# Designing a minibinder for a bacterial ester cyclase

The target is a bacterial ester cyclase.

Target sequence: METAENKALAGRFYEEVWNRGNLDVCLELFTDDWIRHDLRPTQALPGPHGMMKIAGDFRRAFPDLRFAVDLILAEDDLVAARWTAEGTFTGPWGELEPTGKHARFSGVNIFRLRNGRICEMWNHRDDFGLMQQVGAPVYAGAAPETKDAR

Starting binder sequence: SEKPIFFLVTPDGTYEFKYEKEGDDLVLKGADRSADSLSDKEEIELSDDTEEAVKKAIREYLNQ

The two are predicted to dock like this:
């Protein structure tokens, strides 16, 4: 598949799912067995519904959330997109009460495409900057030692 | 009213600690680790040494 088509598919993710809130588009964009690569725990819901829940949660917390794709690169079956997002924390987000504060944060997604669909994704996001800007009482540091294995 | 909450962002997740002040002391009431969203979290259990380190961090934050 051409790199231009792969870039366009990645762009649909940001525009349709994140900017327009068309969460059902995840069913078109992701394979049923797609894999998220992250040091953080994986989401509980498998497949495209997992991404729908992630985007839905953030859009509930930040109803005016917008993504701008600042840079997009593609080679072979991979696309890397560097983005900036901004929104106002006015809705529910876990047990953190909305503060009405504006947040502007950035990140990178790397997508692997297979037959016109995302089958793998690597995610990196400025979580600390986001938490600080929304007014959460937060520090950054090393993971605490727990009794349970990772 | 809701209980005070403190967050720790690490490379492997965002940790959420609920606490209460009992006089001059802090008592941890819960610990969770979130995935991509604060709405997607799981309860964790801290070692005693880690619990004391967390209380110290909360006290330092509160004294800013």
């Amino acid at each position: 598949m051409e790199t231009a088509e792969n870039k366009a598919l990645a762009g649909r993710f940001y525009e349709e799912v994140w900017n327009r809130g068309n969460l059902d588009v995840c069913l078109e964009l992701f394979t049923d067995d797609w894999i998220r690569h992250d040091l953080r725990p994986t989401q509980a819901l498998p497949g495209p519904h997992g991404m729908m829940k992630i985007a839905g949660d953030f859009r509930r917390a930040f109803p005016d959330l917008r993504f701008a794709v600042d840079l997009i690169l593609a080679e072979d079956d991979l696309v890397a997109a560097r983005w900036t997002a901004e929104g106002t924390f006015t809705g529910p987000w876990g047990e953190l009460e909305p503060t009405g504060k504006h947040a502007r944060f950035s990140g990178v997604n790397i997508f692997r495409l297979r037959n016109g669909r995302i089958c793998e994704m690597w995610n990196h996001r400025d979580d600390f900057g986001l938490m600080q800007q929304v007014g959460a009482p937060v520090y950054a540091g090393a993971a605490p030692e727990t009794k349970d294995a990772r | 009213s809701e209980k005070p909450i403190f967050f720790l962002v690490t490379p492997d997740g965002t940790y959420e600690f609920k606490y209460e002040k009992e006089g001059d002391d802090l008592v941890l009431k819960g610990a969770d680790r979130s995935a991509d969203s604060l709405s997607d979290k799981e309860e964790i259990e801290l070692s005693d040494d880690t619990e004391e380190a967390v209380k110290k961090a909360i006290r330092e934050y509160l004294n800013q």

All structures and binding outcomes here are computed rather than measured.

## Step 1: K41P+A57M

Q: Does K41P+A57M gain or lose predicted affinity?

A: It loses a great deal, and no reliable complex emerges. Proline cannot keep binder Lys41's salt bridge to target Glu95, and it constrains the loop. Helical Ala57 only grazes target Tyr139. The starting binder remains the best design so far.

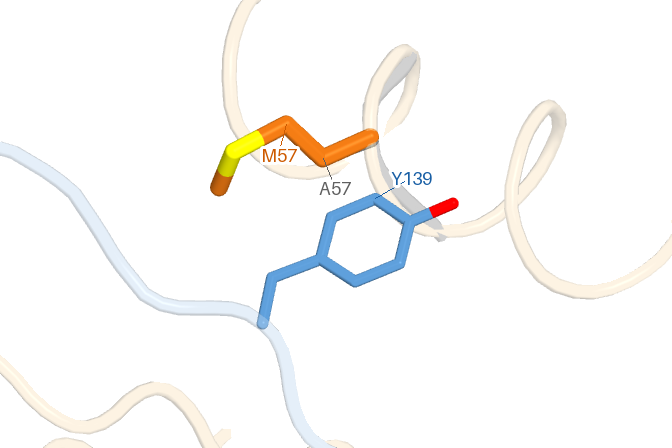
A57M beside target Tyr139, overlaid on the earlier pose, with the old side chain gray, the new orange and target residues blue. Throughout, dashed lines are the polar contacts of just the one model drawn; the description keeps to bonds found in a majority of the models.

## Step 2: K41R+E60Q

Q: What is the expected outcome of K41R+E60Q?

A: Probably much weaker binding, with an uncertain pose. Arginine keeps the positive charge that pairs with target Glu95, and binder Glu60 merely brushes target Tyr139, so the contacts leave this unexplained.

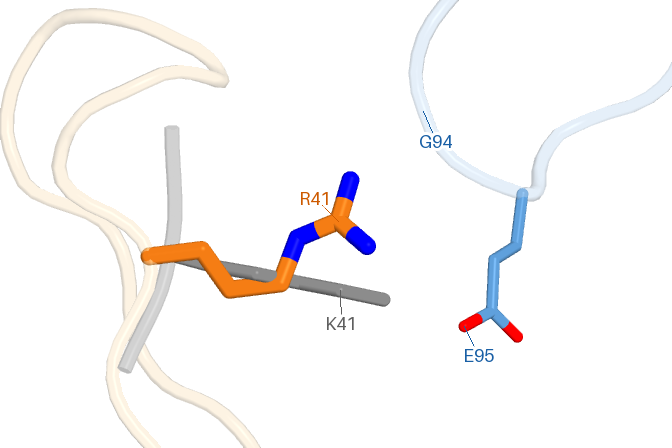
K41R with target Gly94 and Glu95, overlaid on the earlier pose.

## Step 3: L8M+D12E+L38F+S39D

Q: Does L8M+D12E+L38F+S39D reduce predicted binding?

A: Yes, sharply, leaving no dependable pose. Binder Leu38 sits against target Trp93, Leu96 and Met131, where a rigid ring may fit poorly. The replacements also disturb Leu8 on target Tyr139, Asp12 on target Leu39, and Ser39's hydrogen bond to target Gly94.

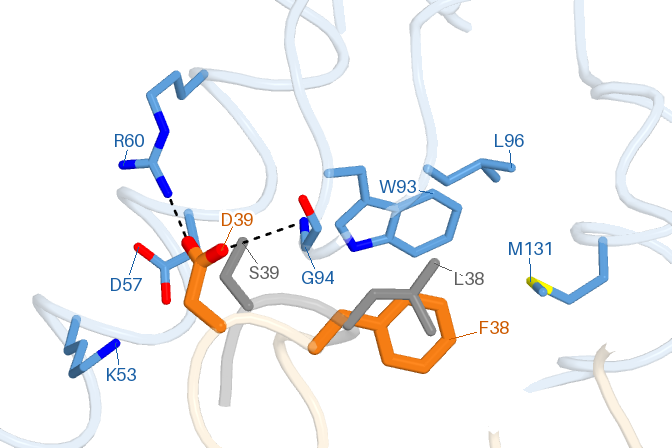
L38F and S39D near target Asp57, Trp93, Gly94, Leu96 and Met131.

## Step 4: D32F+S37A+A57M

Q: Would you tell me whether D32F+S37A+A57M is predicted to bind more tightly or more loosely?

A: More tightly, making it the best design so far. Binder loop position 37 leaves target Asp57 for Phe58, a plausible partner for nonpolar alanine, and its backbone hydrogen-bonds to target Trp93. Met57 reaches from the helix onto target Tyr139, while position 32 makes no lasting contact either way. Since A57M is tolerated here, suspicion in step 1 shifts toward K41P.

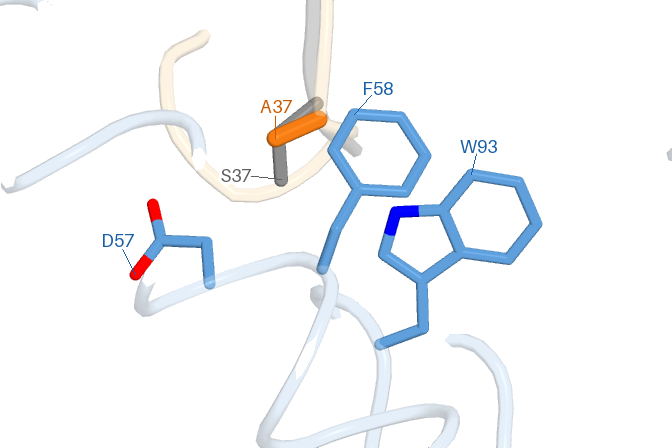
S37A with target Asp57, Phe58 and Trp93.

## Step 5: F7D+A35V+L46Q

Q: Is predicted binding better with F7D+A35V+L46Q?

A: No, far worse, and the binder cannot be placed reliably. Its first strand pairs with the target's backbone, with Phe7 resting against target Leu96, Met131, Pro137 and Val138. Putting a charge in that greasy patch is probably costly. Binder Ala35 and Leu46 make only glancing contact.

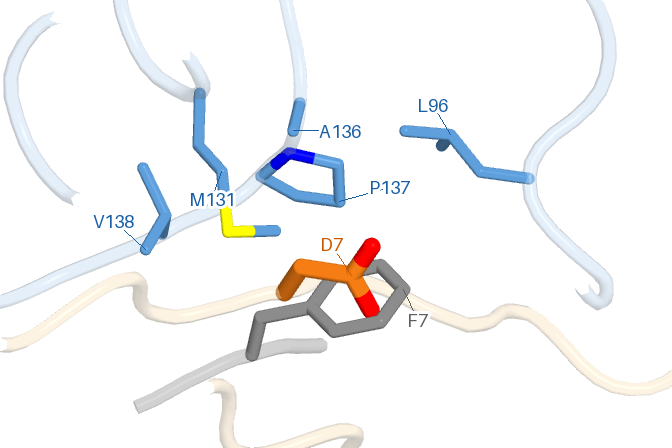
F7D among target Leu96, Met131, Pro137 and Val138, overlaid on the earlier pose.

## Step 6: L8W+T14W+A35I+A37I

Q: Does L8W+T14W+A35I+A37I gain or lose computed affinity?

A: It loses heavily, although each larger side chain finds partners. Binder Trp8 trades target Ala140 for Pro144, Trp14 and Ile37 reach target Asp127, and Ile35 meets target Thr42 and Gln43. However, binder Thr10 and Tyr15 lose target Gly141 and Ala143, respectively, suggesting that bulk disturbs the fit.

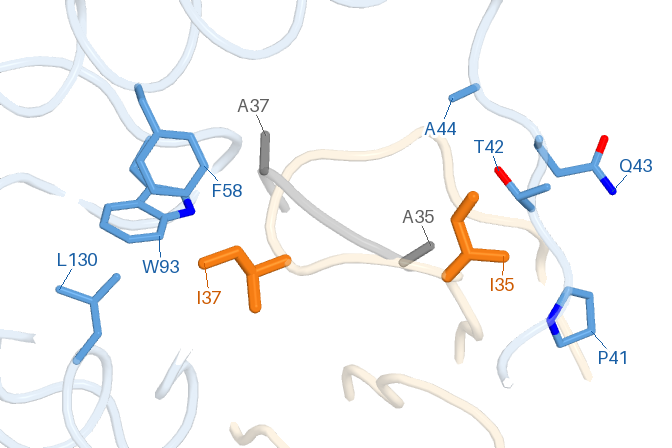
A37I and A35I near target Thr42, Gln43, Phe58 and Trp93.

## Step 7: D12N+Y15Q+I44T

Q: What is the expected outcome of D12N+Y15Q+I44T?

A: Probably greatly diminished binding, with no trustworthy pose. Binder Tyr15 lies on target Ala143 and Pro144, and Ile44 on target Thr146. Smaller, polar side chains may cover this stretch poorly. Binder Asp12 is only marginally involved.

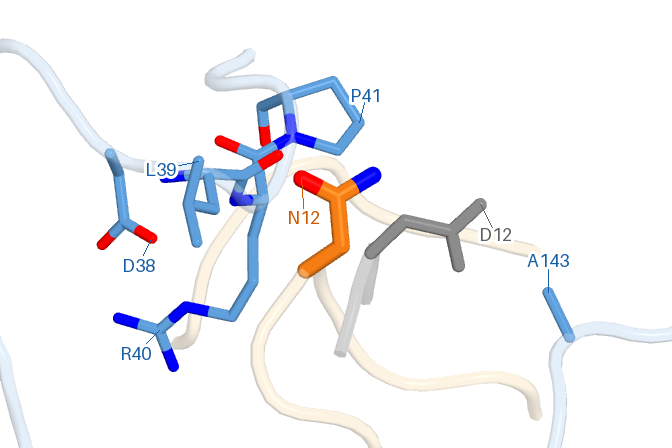
D12N near target Leu39, Arg40, Pro41 and Ala143, overlaid on the earlier pose.

## Step 8: L8D+D36I+L38F+E45D

Q: Does L8D+D36I+L38F+E45D reduce modelled binding?

A: Yes, severely, and the pose becomes uncertain. Isoleucine cannot keep binder Asp36's salt bridges to target Arg36 and Arg125, and Asp8 brings charge to a nonpolar contact. Phe38 appears again, and Glu45, beside target Lys147, is shortened. Any could contribute.

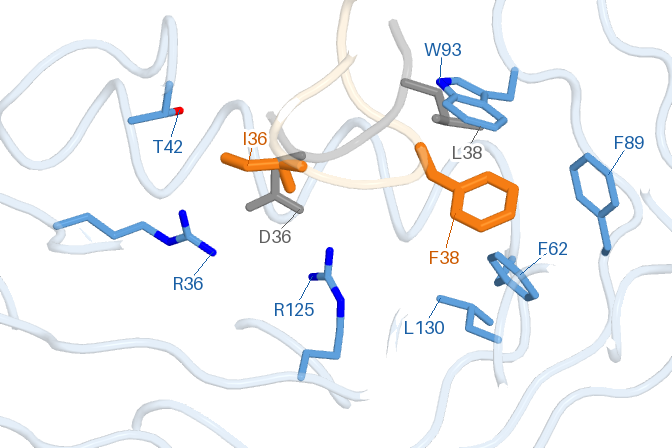
L38F and D36I near target Arg36, Phe62, Trp93 and Arg125.

## Step 9: T10Y+P11E+L38M+S39Q

Q: Could you say whether T10Y+P11E+L38M+S39Q is expected to bind more tightly or more loosely?

A: More loosely. Binder Tyr10 adds hydrogen bonds to the target backbone from Gly141 to Ala143, Glu11 meets target Leu39, Met38 exchanges target Met131 for Leu96, and Gln39 reaches target Lys53. But binder Val9 loses its backbone bond to target Tyr139, and weakened strand pairing may outweigh those gains.

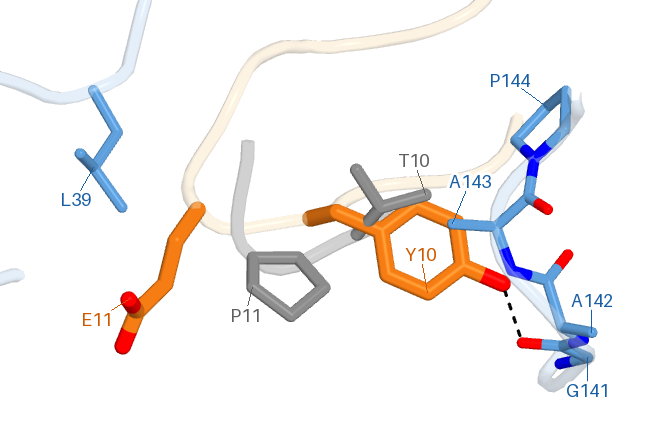
T10Y and P11E with target Leu39 and Gly141 through Pro144.

## Step 10: L8A+F17M

Q: Is computed binding better with L8A+F17M?

A: No, much worse, without a convincing pose. Alanine removes most of the binder side chain covering target Tyr139 and Ala140. Binder Phe17, on the second strand, hardly reaches target Pro144, though it might support the binder's own fold.

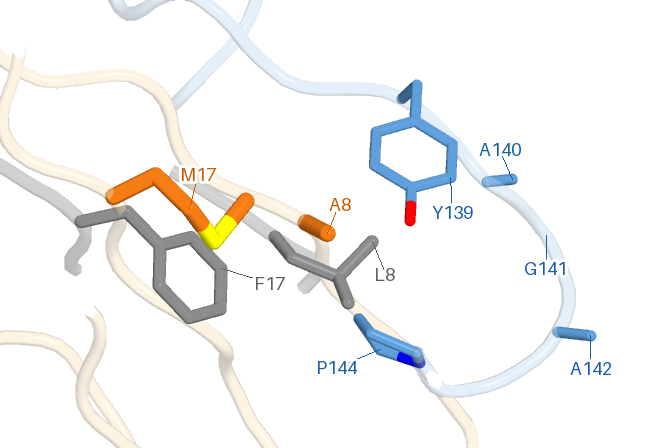
L8A and F17M with target Tyr139, Ala140 and Pro144.

## Step 11: L8W+A35M+S47H

Q: Does L8W+A35M+S47H gain or lose predicted affinity?

A: It loses substantially. Binder Trp8 again leaves target Ala140 for Pro144, Met35 gains target Arg36, Asp38 and Arg40, and His47 stays peripheral. Binder Tyr61 loses a hydrogen bond to target Tyr139. Tryptophan may be too large at position 8, although it is never tested alone.

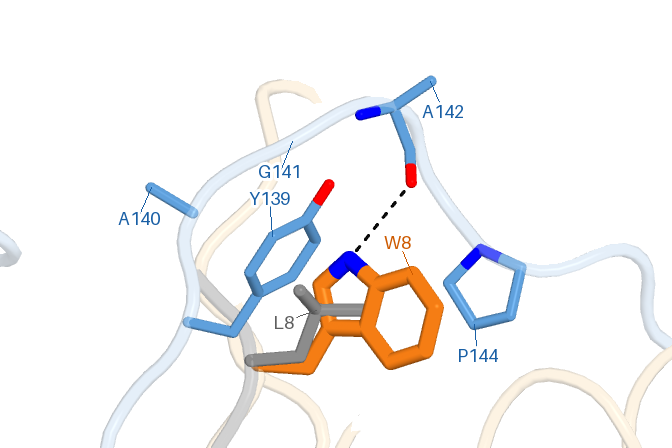
L8W beside target Tyr139, Ala140, Ala142 and Pro144.

## Step 12: F7V+T10Y+K18D+D36Q

Q: What is the expected outcome of F7V+T10Y+K18D+D36Q?

A: Probably far weaker binding, with no credible pose. Valine shrinks the binder's Phe7 anchor, and Tyr10 adds bulk to that strand. Asp18 turns a salt bridge with target Glu95 into likely repulsion, while Gln36 lacks the charge that pairs with target Arg36 and Arg125.

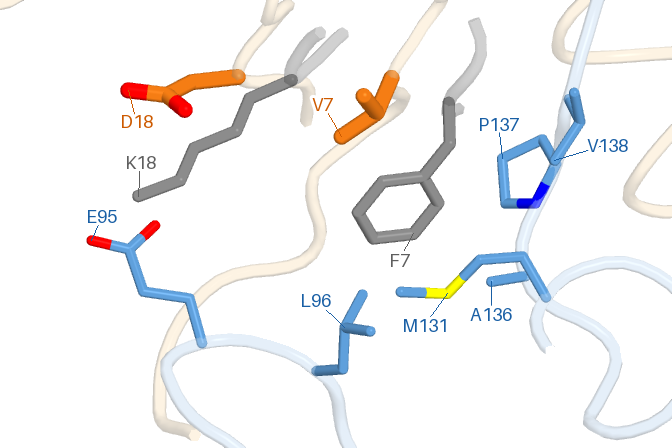
F7V and K18D with target Glu95, Leu96, Met131 and Pro137.

## Step 13: F6L+S39N+Y61L

Q: Does F6L+S39N+Y61L reduce predicted binding?

A: Yes, drastically, and the placement is unreliable. Binder Phe6 and helical Tyr61 both contact target Pro137 and Tyr139, whose rings may favor aromatic partners. Asparagine could also disturb binder Ser39's hydrogen bond to target Asp57.

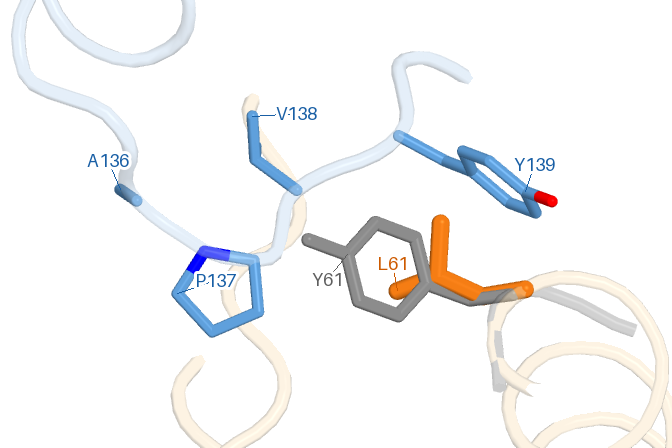
Y61L beside target Pro137 and Tyr139, overlaid on the earlier pose.

## Step 14: I5L+L8K+K18E

Q: Would you tell me whether I5L+L8K+K18E is predicted to bind more tightly or more loosely?

A: Far more loosely, with no settled pose. Binder Lys8 brings charge to target Tyr139 and Ala140, and Glu18 would face the like-charged target Glu95. I5L looks milder, altering a light contact with target Glu95 and Pro137.

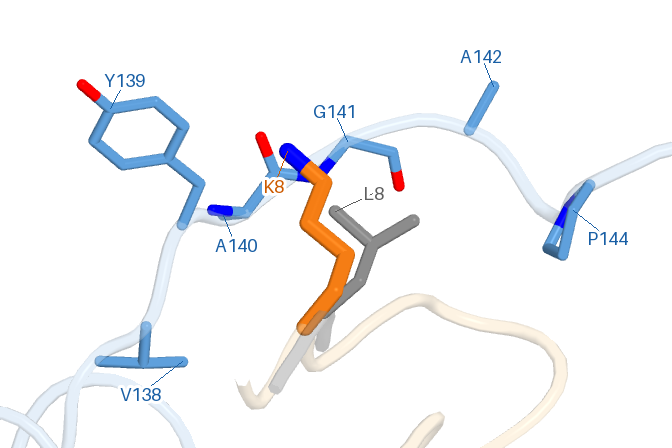
L8K near target Tyr139 and Ala140, overlaid on the earlier pose.

## Step 15: R33T+L38M

Q: Is predicted binding better with R33T+L38M?

A: Yes, and this becomes the best design so far. Binder position 33 leaves target Pro41 and hydrogen-bonds to target Arg40; removing a positive charge near that arginine may help. Flexible Met38 keeps target Trp93 and trades Met131 for Asp57 and Phe58. L38M also appears in the weaker step 9 variant, so it does not guarantee improvement.

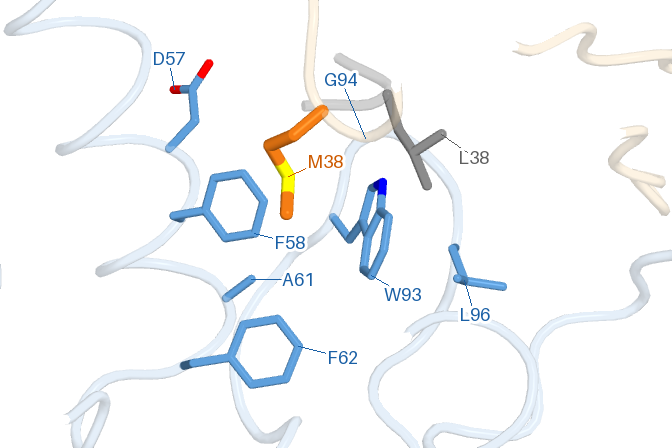
L38M with target Asp57, Phe58 and Trp93.

## Step 16: D12P+A37K+E45T

Q: Does D12P+A37K+E45T gain or lose modelled affinity?

A: It loses greatly, and no reliable complex forms. Binder Ala37 now nestles against target Trp93 and Asp127, its backbone bonded to target Arg125 and Asp127, so lysine may lack room. Pro12 constrains a loop, and Thr45 shortens the side chain lying along target Lys147.

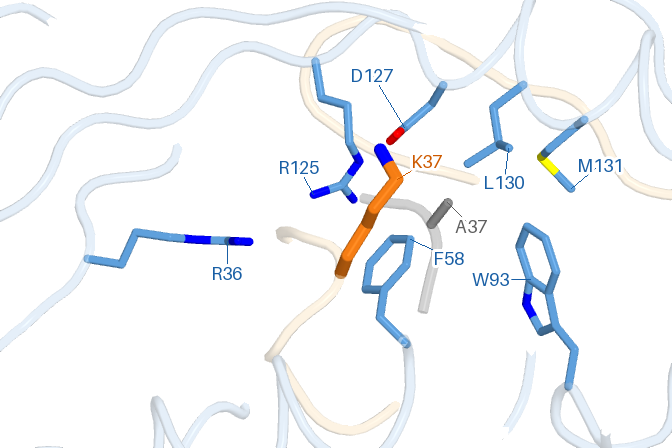
A37K near target Trp93, Arg125 and Asp127, overlaid on the earlier pose.

## Step 17: V9L+E16D+F17Y

Q: What is the expected outcome of V9L+E16D+F17Y?

A: Probably much poorer binding, which the contacts do not readily explain. Binder Leu9 keeps its backbone bonds and target Phe128, adding Asp127 and Val138. Asp16 withdraws from the like-charged target Glu95, and Tyr17 remains marginal. Binder Ile5, Phe6 and Thr10 each lose a partner, perhaps reflecting a shifted strand.

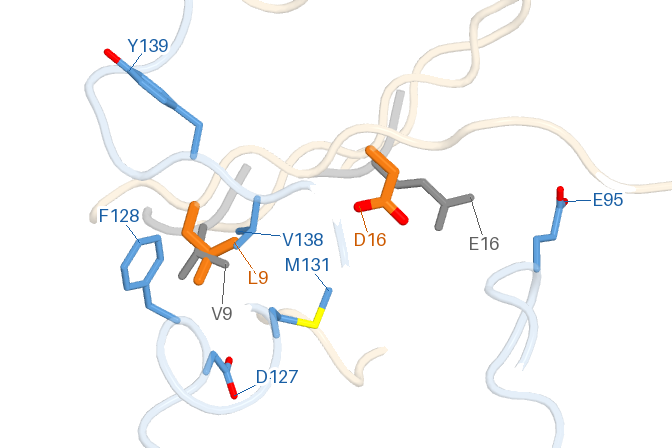
V9L and E16D with target Glu95, Asp127, Phe128 and Val138.

## Step 18: A35P+S47T+T50A+E60D

Q: Does A35P+S47T+T50A+E60D reduce predicted binding?

A: No, it increases it, and all four replacements are kept. Binder Pro35 settles against target Leu39 and Gln43, possibly steadying its loop. Thr47 contacts target Glu145 and Thr146, forming a backbone bond with Glu145. Ala50 gives up a hydrogen bond to that residue and contact with target Pro144, while Asp60 stays peripheral. The credit cannot be divided among them.

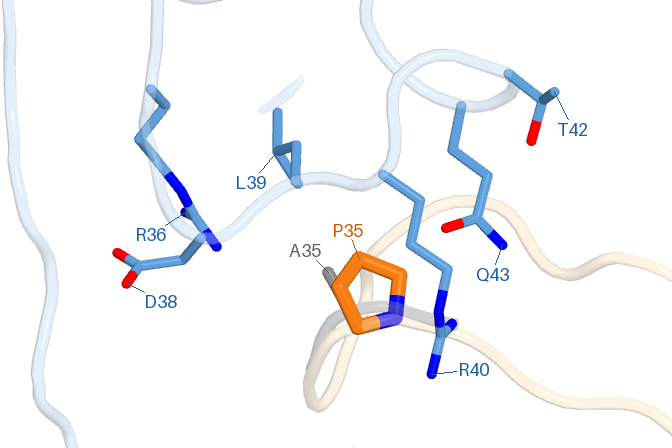
A35P with target Leu39, Arg40 and Gln43.

## Step 19: F6Y+S34Y+M38Y

Q: Could you say whether F6Y+S34Y+M38Y is expected to bind more tightly or more loosely?

A: Much more loosely, with an unresolved pose. Tyrosines may crowd the binder loop where Ser34's backbone bonds to target Arg40 and Met38 meets target Phe58 and Trp93. Binder Tyr6 also adds a hydroxyl to a largely nonpolar contact.

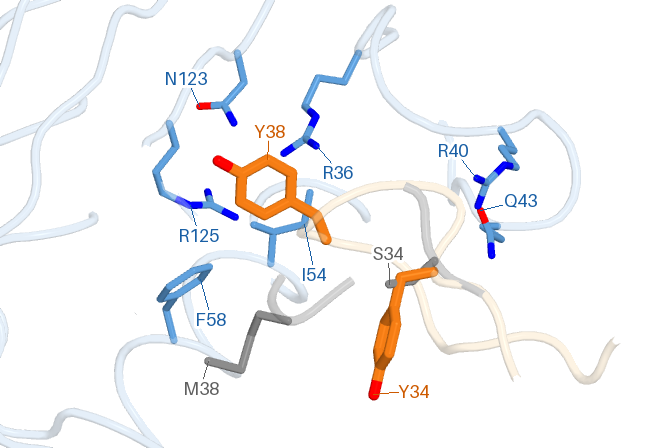
M38Y and S34Y near target Arg40, Gln43 and Phe58, overlaid on the earlier pose.

## The overall best design

The step 18 design carries D32F+R33T+A35P+S37A+L38M+S47T+T50A+A57M+E60D. It is predicted to bind far better than the starting binder, with a confidently modelled interface.

Final sequence: SEKPIFFLVTPDGTYEFKYEKEGDDLVLKGAFTSPDAMSDKEEIELTDDAEEAVKKMIRDYLNQ

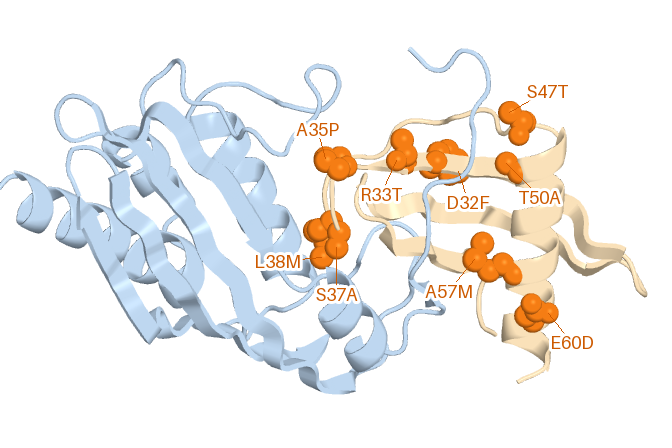
The final complex, with the target pale blue, the binder pale orange and changed side chains as orange spheres.

## What this target wants

The predictions favor a binder strand paired with target Pro137 through Gly141, carrying aromatic Phe6 and Phe7, medium-sized nonpolar Leu8, and compact Val9 and Thr10. Binder Met57 and Tyr61 add cover over target Tyr139, while Tyr15 and residues 44 to 47 follow the target from Ala143 to Lys147.

Near target Arg40 and Gln43, they favor binder Thr33 and Pro35. The adjoining loop suits acidic Asp36 against target Arg36 and Arg125, small Ala37, and flexible, nonpolar Met38 against target Phe58 and Trp93. Binder Lys18 complements target Glu95.

They disfavor charge or large size changes at binder positions 7 and 8, acids at 18, neutralizing 36, bulk at 37, rings at 38, and extra contacts gained at the expense of strand pairing. Because every step combines replacements, these preferences remain inferences.